# Fitting a nanobody to an archaeal SAM domain-containing protein

How does a binder cover exposed hydrophobic side chains while satisfying the charges and backbone groups between them? This site on an archaeal SAM domain-containing protein poses that problem across helices, strands and loops. All structures and outcomes here are computed predictions, not assay results.

Target: MSYEILWDDKVRDFLRKIHKDESRRIIKKVNSIVDDPRHYLETLVDIRSYKLRIGDFLALIDIDDLKKSISVVLIGHRKEIYKYIQRSGFNKK

Starting nanobody: QLQLVESGGGLVQAGGSMRLSCAASRNITHVLTGWHRQAPGKQRELVAKIFVDIIDYADSVKGRFTISRDNTKNTVYLQMNSLKVEDTAVYYCAALEFGETEPYWGQGTQVTVSS

In silico complex, binder last:
């Protein structure tokens, strides 16, 4: 039983901008988990969102078991995603 | 583009409670969102932030304020309890998308705490 993949529009835009070998690797990795997503995914903290590491990239993924779908909702370089989540304020410096 | 509209501010006596709302024009579950406030003559300061289920508070409001989100309404809330006169400020909702440098800001809502 495979999960359907839903790609956020901003994620699609990111995949178009990076080198094609990297976007192919990301797409291949996400496709590889659709048969049992929870087996391959780690929770972000104690919460309902999951992460998938793909080399230097990190994808944030939501799982909907009722719809049998995974949604790729955010992607970027791993350090930039952690920096964003951990910001102490919204204004620059 | 993301639009944010705050509501719920007003006048309240010290020790009282108030709930602010920030209605967003689209889903913000995966957008870093939060509340800032600016008292007269002071710099704008972060009060609380939420991203997915990751929540953080300024030390001055811990235990008194609670941030939450209703994803079906695209709305973020700030429940403010045990209000003090020093909580008097304009409260702003803000959201910052991953990869962007400029946050989206609401126009603000006044909270006035009288003694």
């Amino acid at each position: 039983m495979s999960y359907e993949i839903l790609w956020d529009d901003k994620v699609r835009d990111f995949l178009r901008k990076i080198h094609k070998d990297e976007s192919r690797r990301i797409i291949k990795k996400v496709n590889s988990i659709v048969d049992d997503p929870r087996h391959y995914l780690e929770t972000l903290v104690d919460i309902r969102s999951y992460k998938l590491r793909i080399g230097d990239f990190l994808a944030l993924i939501d799982i909907d078991d009722l719809k049998k779908s995974i949604s790729v909702v955010l992607i970027g370089h791993r350090k930039e995603i952690y920096k964003y989540i951990q910001r102490s304020g919204f204004n620059k410096k | 583009q993301l639009q944010l509209v705050e509501s719920g501010g007003g006048l309240v006596q010290a020790g009282g409670s108030m709930r602010l709302s920030c209605a967003a024009s689209r889903n913000i579950t995966h957008v870093l969102t939060g509340w800032h406030r600016q008292a007269p003559g002071k710099q704008r300061e972060l009060v609380a932030k939420i991203f997915v289920d990751i929540i953080d508070y300024a030390d001055s409001v811990k235990g008194r304020f609670t941030i939450s989100r209703d994803n079906t309404k695209n709305t973020v809330y700030l429940q403010m309890n045990s209000l003090k006169v020093e909580d008097t400020a304009v409260y702003y909702c803000a959201a910052l998308e991953f990869g962007e440098t400029e946050p989206y800001w609401g126009q603000g809502t006044q909270v006035t705490v009288s003694s």

Numbering is sequential along each chain, without an antibody scheme. Initially, the binder's Leu32, Phe51, Leu96 and Phe98 surround target Tyr84. Each candidate modifies the best design so far, called the parent sequence.

## L32N and E100A

What do L32N in CDR1 and E100A in CDR3 do together? Predicted binding hardly changes, so the parent sequence stays. Asn32 adds a hydrogen bond to the target's Tyr84 backbone but leaves Arg87, while Ala100 forfeits a salt bridge with target Lys10. Gains and losses may cancel.

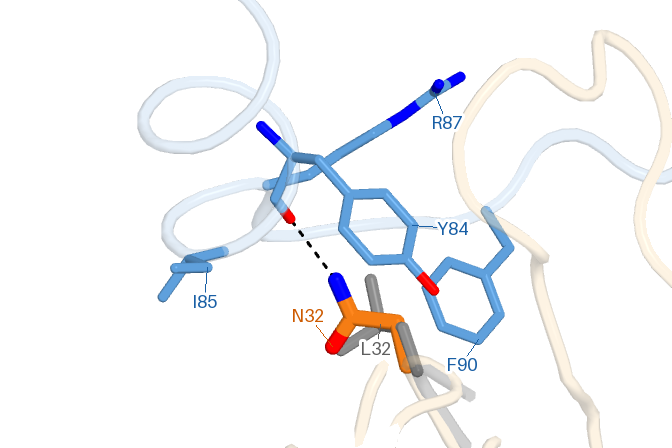
L32N, with the old side chain gray, the new one orange, and target Tyr84, Arg87 and Phe90 blue. Throughout, dashed lines are the polar contacts of just the one model drawn; the description keeps to bonds found in a majority of the models.

## E97F and F98Y

How does CDR3 take E97F with F98Y? The candidate scores level with the parent sequence and is set aside. Tyr98 preserves phenylalanine's contacts, while Phe97 gives up a salt bridge to target Lys10, suggesting that this bridge is dispensable.

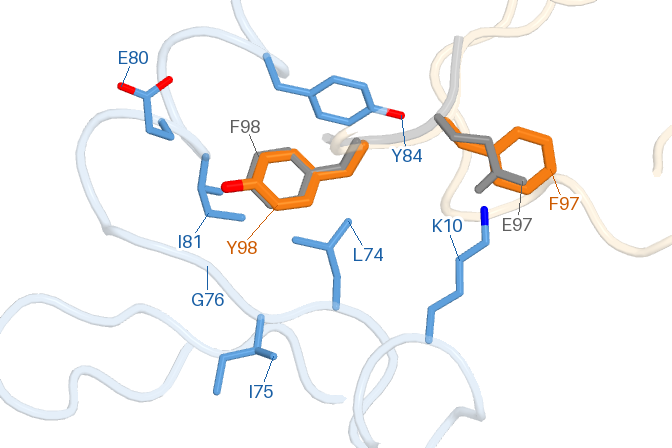
E97F and F98Y near target Lys10, Glu80, Ile81 and Tyr84.

## T33V

Does T33V, which swaps a CDR1 hydroxyl for a methyl, matter? Expected affinity is about the same, and threonine stays. Either side chain only grazes target Phe90.

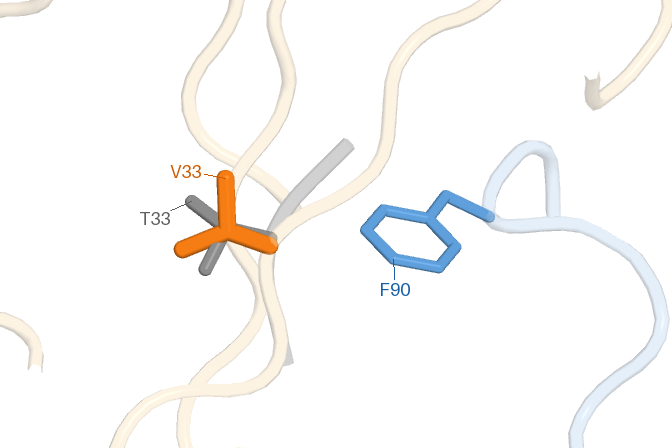
T33V beside target Phe90.

## I54R and L96F

What comes of I54R in CDR2 with L96F in CDR3? The pair is predicted to boost binding and is carried forward. Ile54 lay against target Leu44, Val45 and Ile85. Arg54 instead reaches target Asp46 and Ile47, and hydrogen-bonds to Ser88 and the Ile85 backbone. Phe96 keeps leucine's contacts with target Tyr84 and Arg87. Arginine's length and polar tip may suit this mixed surface, but neither replacement is tested alone.

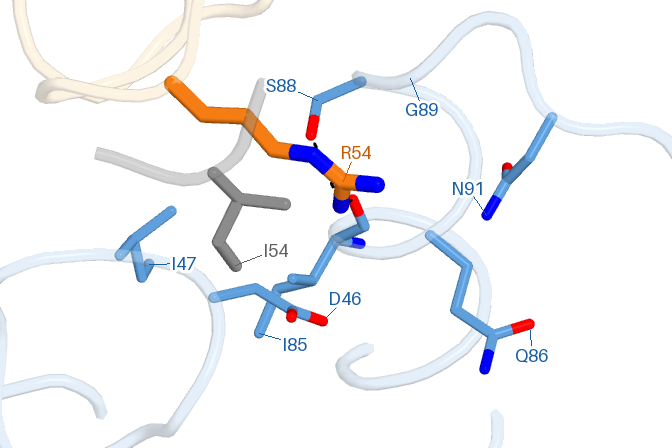
I54R among target Asp46, Ile47, Ile85 and Ser88.

## R26I

What happens when R26I removes a CDR1 charge? The candidate is less likely to bind, by the model, and is dropped. Arg26 sat near the similarly charged target Lys10, whereas Ile26 makes no lasting contact. Relieving repulsion should help, so these local contacts don't explain the result. Elsewhere, binder Arg54 loses its hydrogen bond to target Ile85, which may contribute.

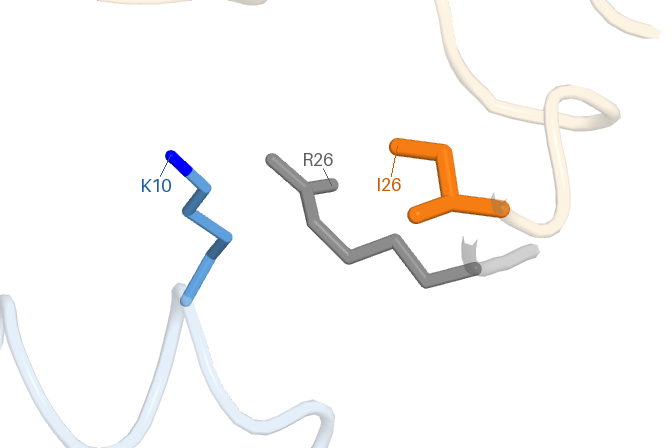
R26I near target Lys10.

## H30Y and R54T

How does H30Y in CDR1 fare alongside R54T? It scores below the parent sequence, which stands. Tyr30 keeps histidine's hydrogen bond to target Asp62 and its contact with Val73. The short Thr54 loses arginine's hydrogen bonds and merely brushes target Val45, making it the likelier cause.

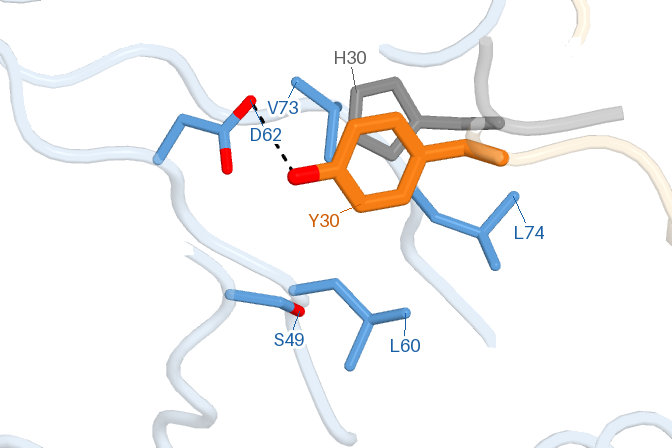
H30Y beside target Asp62 and Val73.

## A58Y

Does the bulk of A58Y in CDR2 make a difference? Modelled binding holds steady, and alanine remains. The new ring rests against target Phe90, which alanine scarcely reached, but binder Phe98 loses its backbone hydrogen bond to target Tyr84.

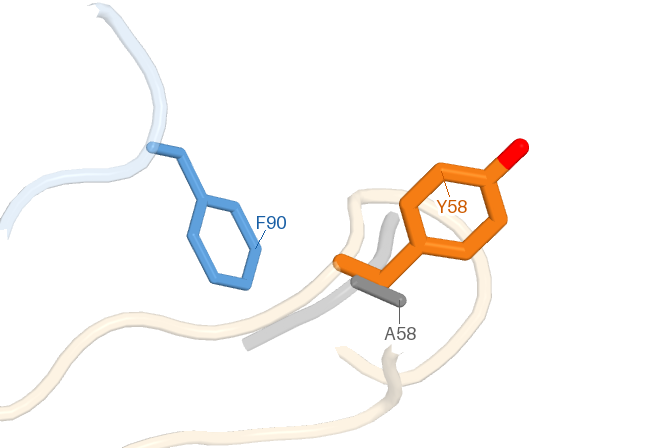
A58Y beside target Phe90.

## F51M and E97W

What follows from F51M in CDR2 with E97W? This candidate is expected to reduce affinity sharply and is discarded. Phe51 touched target Ile47, Leu74, Tyr84, Ile85 and Ser88; methionine retains only Tyr84. Trp97 still meets target Lys10, though without a complementary charge. Lost packing is a plausible cause, but both replacements could contribute.

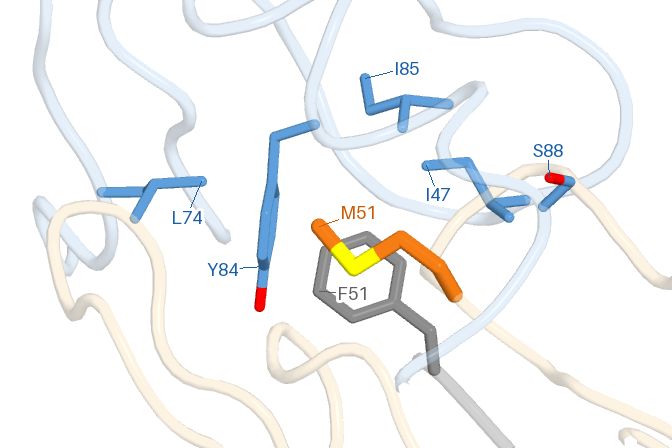
F51M among target Ile47, Leu74, Tyr84 and Ile85.

## H30Y and R54I

What if H30Y comes with R54I, restoring the original isoleucine? The combination is predicted to diminish binding and is not kept. Tyr30 touches target Leu60, Asp62 and Val73, but lacks the hydrogen bond to Asp62. Ile54 returns to target Val45 and Ile85 without arginine's hydrogen bonds, and binder Phe51 and Val52 slip off target Ile47. Arginine may help seat CDR2.

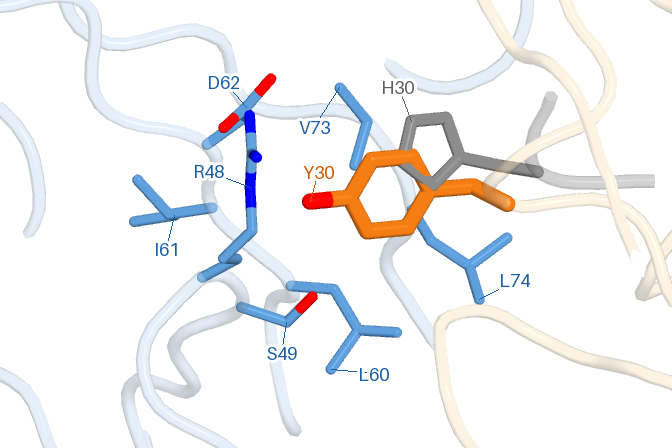
H30Y near target Leu60, Asp62 and Val73.

## R54Y and F98L

Where do R54Y and F98L leave the design? It scores far below the parent sequence, and both are rejected. Of arginine's partners, Tyr54 retains only target Ile47. Leu98 reaches target Leu74 but loses Gly76 and the backbone hydrogen bond to Tyr84. With both loops disturbed, the cost cannot be divided.

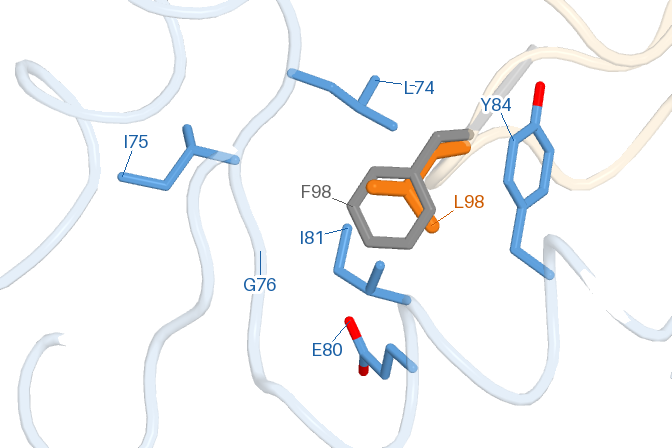
F98L among target Leu74, Gly76, Ile81 and Tyr84.

## H30Y and L32W

How does CDR1 respond to H30Y with L32W? The candidate is more likely to bind, by the model, and becomes the parent sequence. Tyr30 presses against target Asp62 while keeping the hydrogen bond. Compared with leucine, Trp32 adds a hydrogen bond to the target's Tyr84 backbone and trades Ser88 for Phe90. Tryptophan offers a donor, as asparagine did, yet still reaches target Arg87. That combination may explain the gain, although Tyr30 could share the credit.

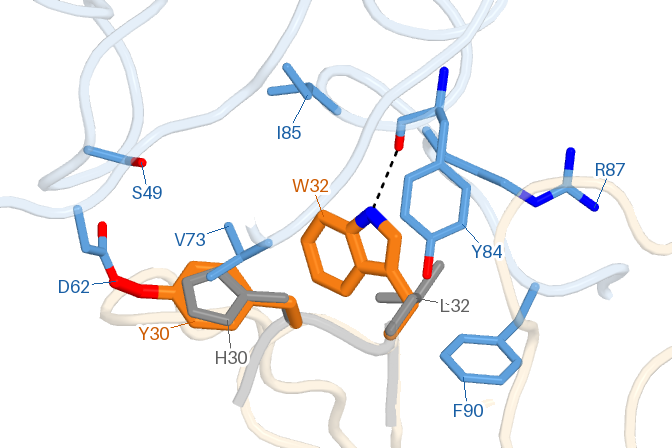
H30Y and L32W with target Asp62, Val73, Tyr84, Arg87 and Phe90.

## F51L and A94K

What does F51L do when paired with A94K in CDR3? Predicted affinity is essentially unchanged, so neither is adopted. Leu51 holds target Ile47 and Tyr84 but releases Leu74 and Ile85. Where alanine only skimmed target Phe90, Lys94 hydrogen-bonds to the backbone of Phe90 and Lys92, perhaps compensating.

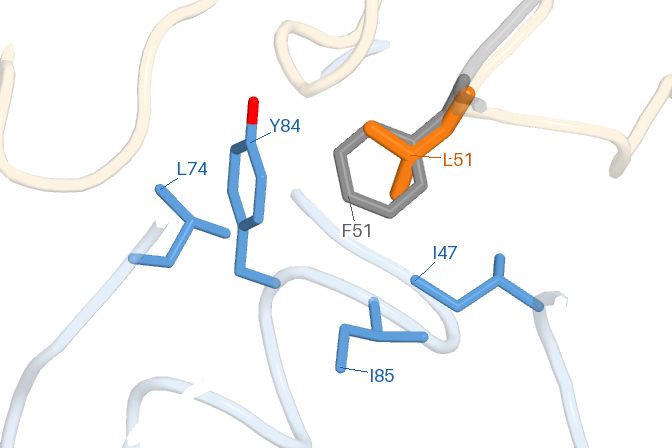
F51L among target Ile47, Leu74, Tyr84 and Ile85.

## Y30N and W32I

What is the effect of the smaller side chains in Y30N and W32I? They are predicted to diminish binding greatly, so the aromatic pair stays. Asn30 abandons target Asp62 for a hydrogen bond to the Val73 backbone. Ile32 loses target Phe90 and cannot donate tryptophan's side-chain hydrogen bond to Tyr84. Large rings bearing donors appear to suit this part of CDR1.

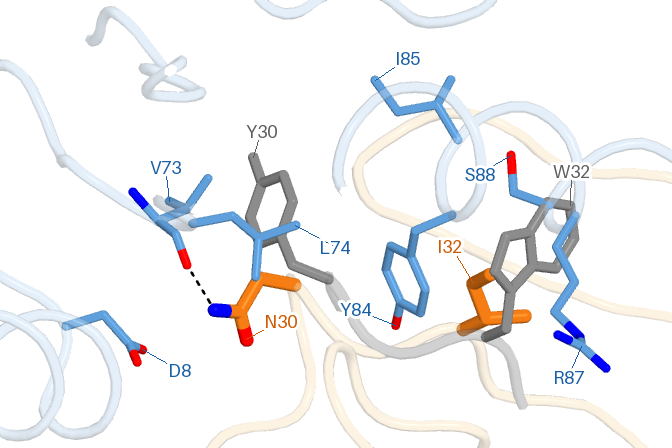
Y30N and W32I near target Val73, Leu74, Tyr84 and Arg87.

## K49E

What does reversing a CDR2 charge with K49E bring? It is expected to enhance affinity and joins the parent sequence. Lys49 hydrogen-bonded to the target's Arg87 backbone; glutamate instead engages Ser88 and the Gly89 backbone, still touching Phe90. Binder Leu46, Asp56 and Ala58 also close in on this stretch, while binder His36 lets go. The carboxylate probably suits the hydroxyl and backbone amide donors here.

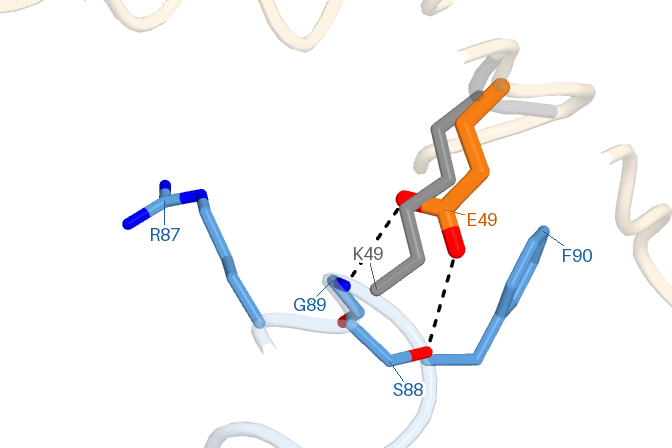
K49E beside target Arg87, Ser88, Gly89 and Phe90.

## F98I

How does a branched side chain compare with a ring in F98I? The candidate is much less likely to bind, by the model, and phenylalanine stays. Ile98 keeps target Glu80, Ile81 and Tyr84 but loses Leu74, Gly76 and the backbone hydrogen bond to Tyr84. Binder Glu100 also loses its salt bridge to target Lys10. Tyrosine preserved the target Gly76 contact whereas leucine and isoleucine do not, suggesting that a ring best spans the gap between strand and helix.

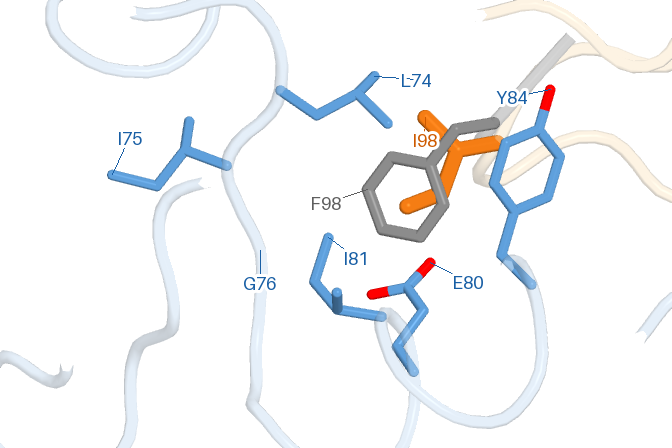
F98I among target Leu74, Gly76, Glu80, Ile81 and Tyr84.

## Y57H

Does Y57H in CDR2 shift anything? It scores about even with the parent sequence, which is retained. Both rings sit at the interface's edge, hardly meeting target Phe90.

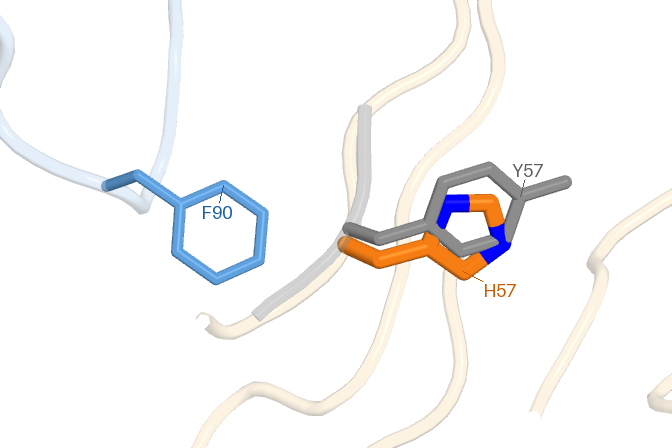
Y57H near target Phe90.

## What this target wants

The best design carries H30Y, L32W, K49E, I54R and L96F. It scores far above the start, with a confidently predicted interface.

Final nanobody: QLQLVESGGGLVQAGGSMRLSCAASRNITYVWTGWHRQAPGKQRELVAEIFVDRIDYADSVKGRFTISRDNTKNTVYLQMNSLKVEDTAVYYCAAFEFGETEPYWGQGTQVTVSS

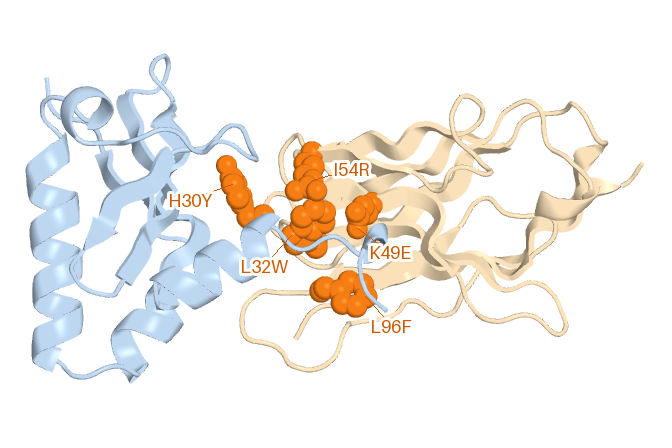
The final complex, with the target pale blue, the binder pale orange and the changed side chains as orange spheres.

The predictions favor aromatic side chains around target Tyr84. The clearest case is binder position 98, where phenylalanine or tyrosine fits. Phe51 supplies broad hydrophobic contact, and Trp32 combines packing with hydrogen bonding. Phe96 lies against target Arg87, while Tyr30 engages target Asp62.

For polar contacts, they favor glutamate at binder position 49, facing target Ser88 and Gly89. Arginine seems preferred at binder position 54, though it is never varied alone and touches only target Ile47 in the final model.

The predictions argue against aliphatic residues at binder position 98, shrinking positions 30 and 32 together, isoleucine at 26, and probably any uncompensated loss of packing at 51.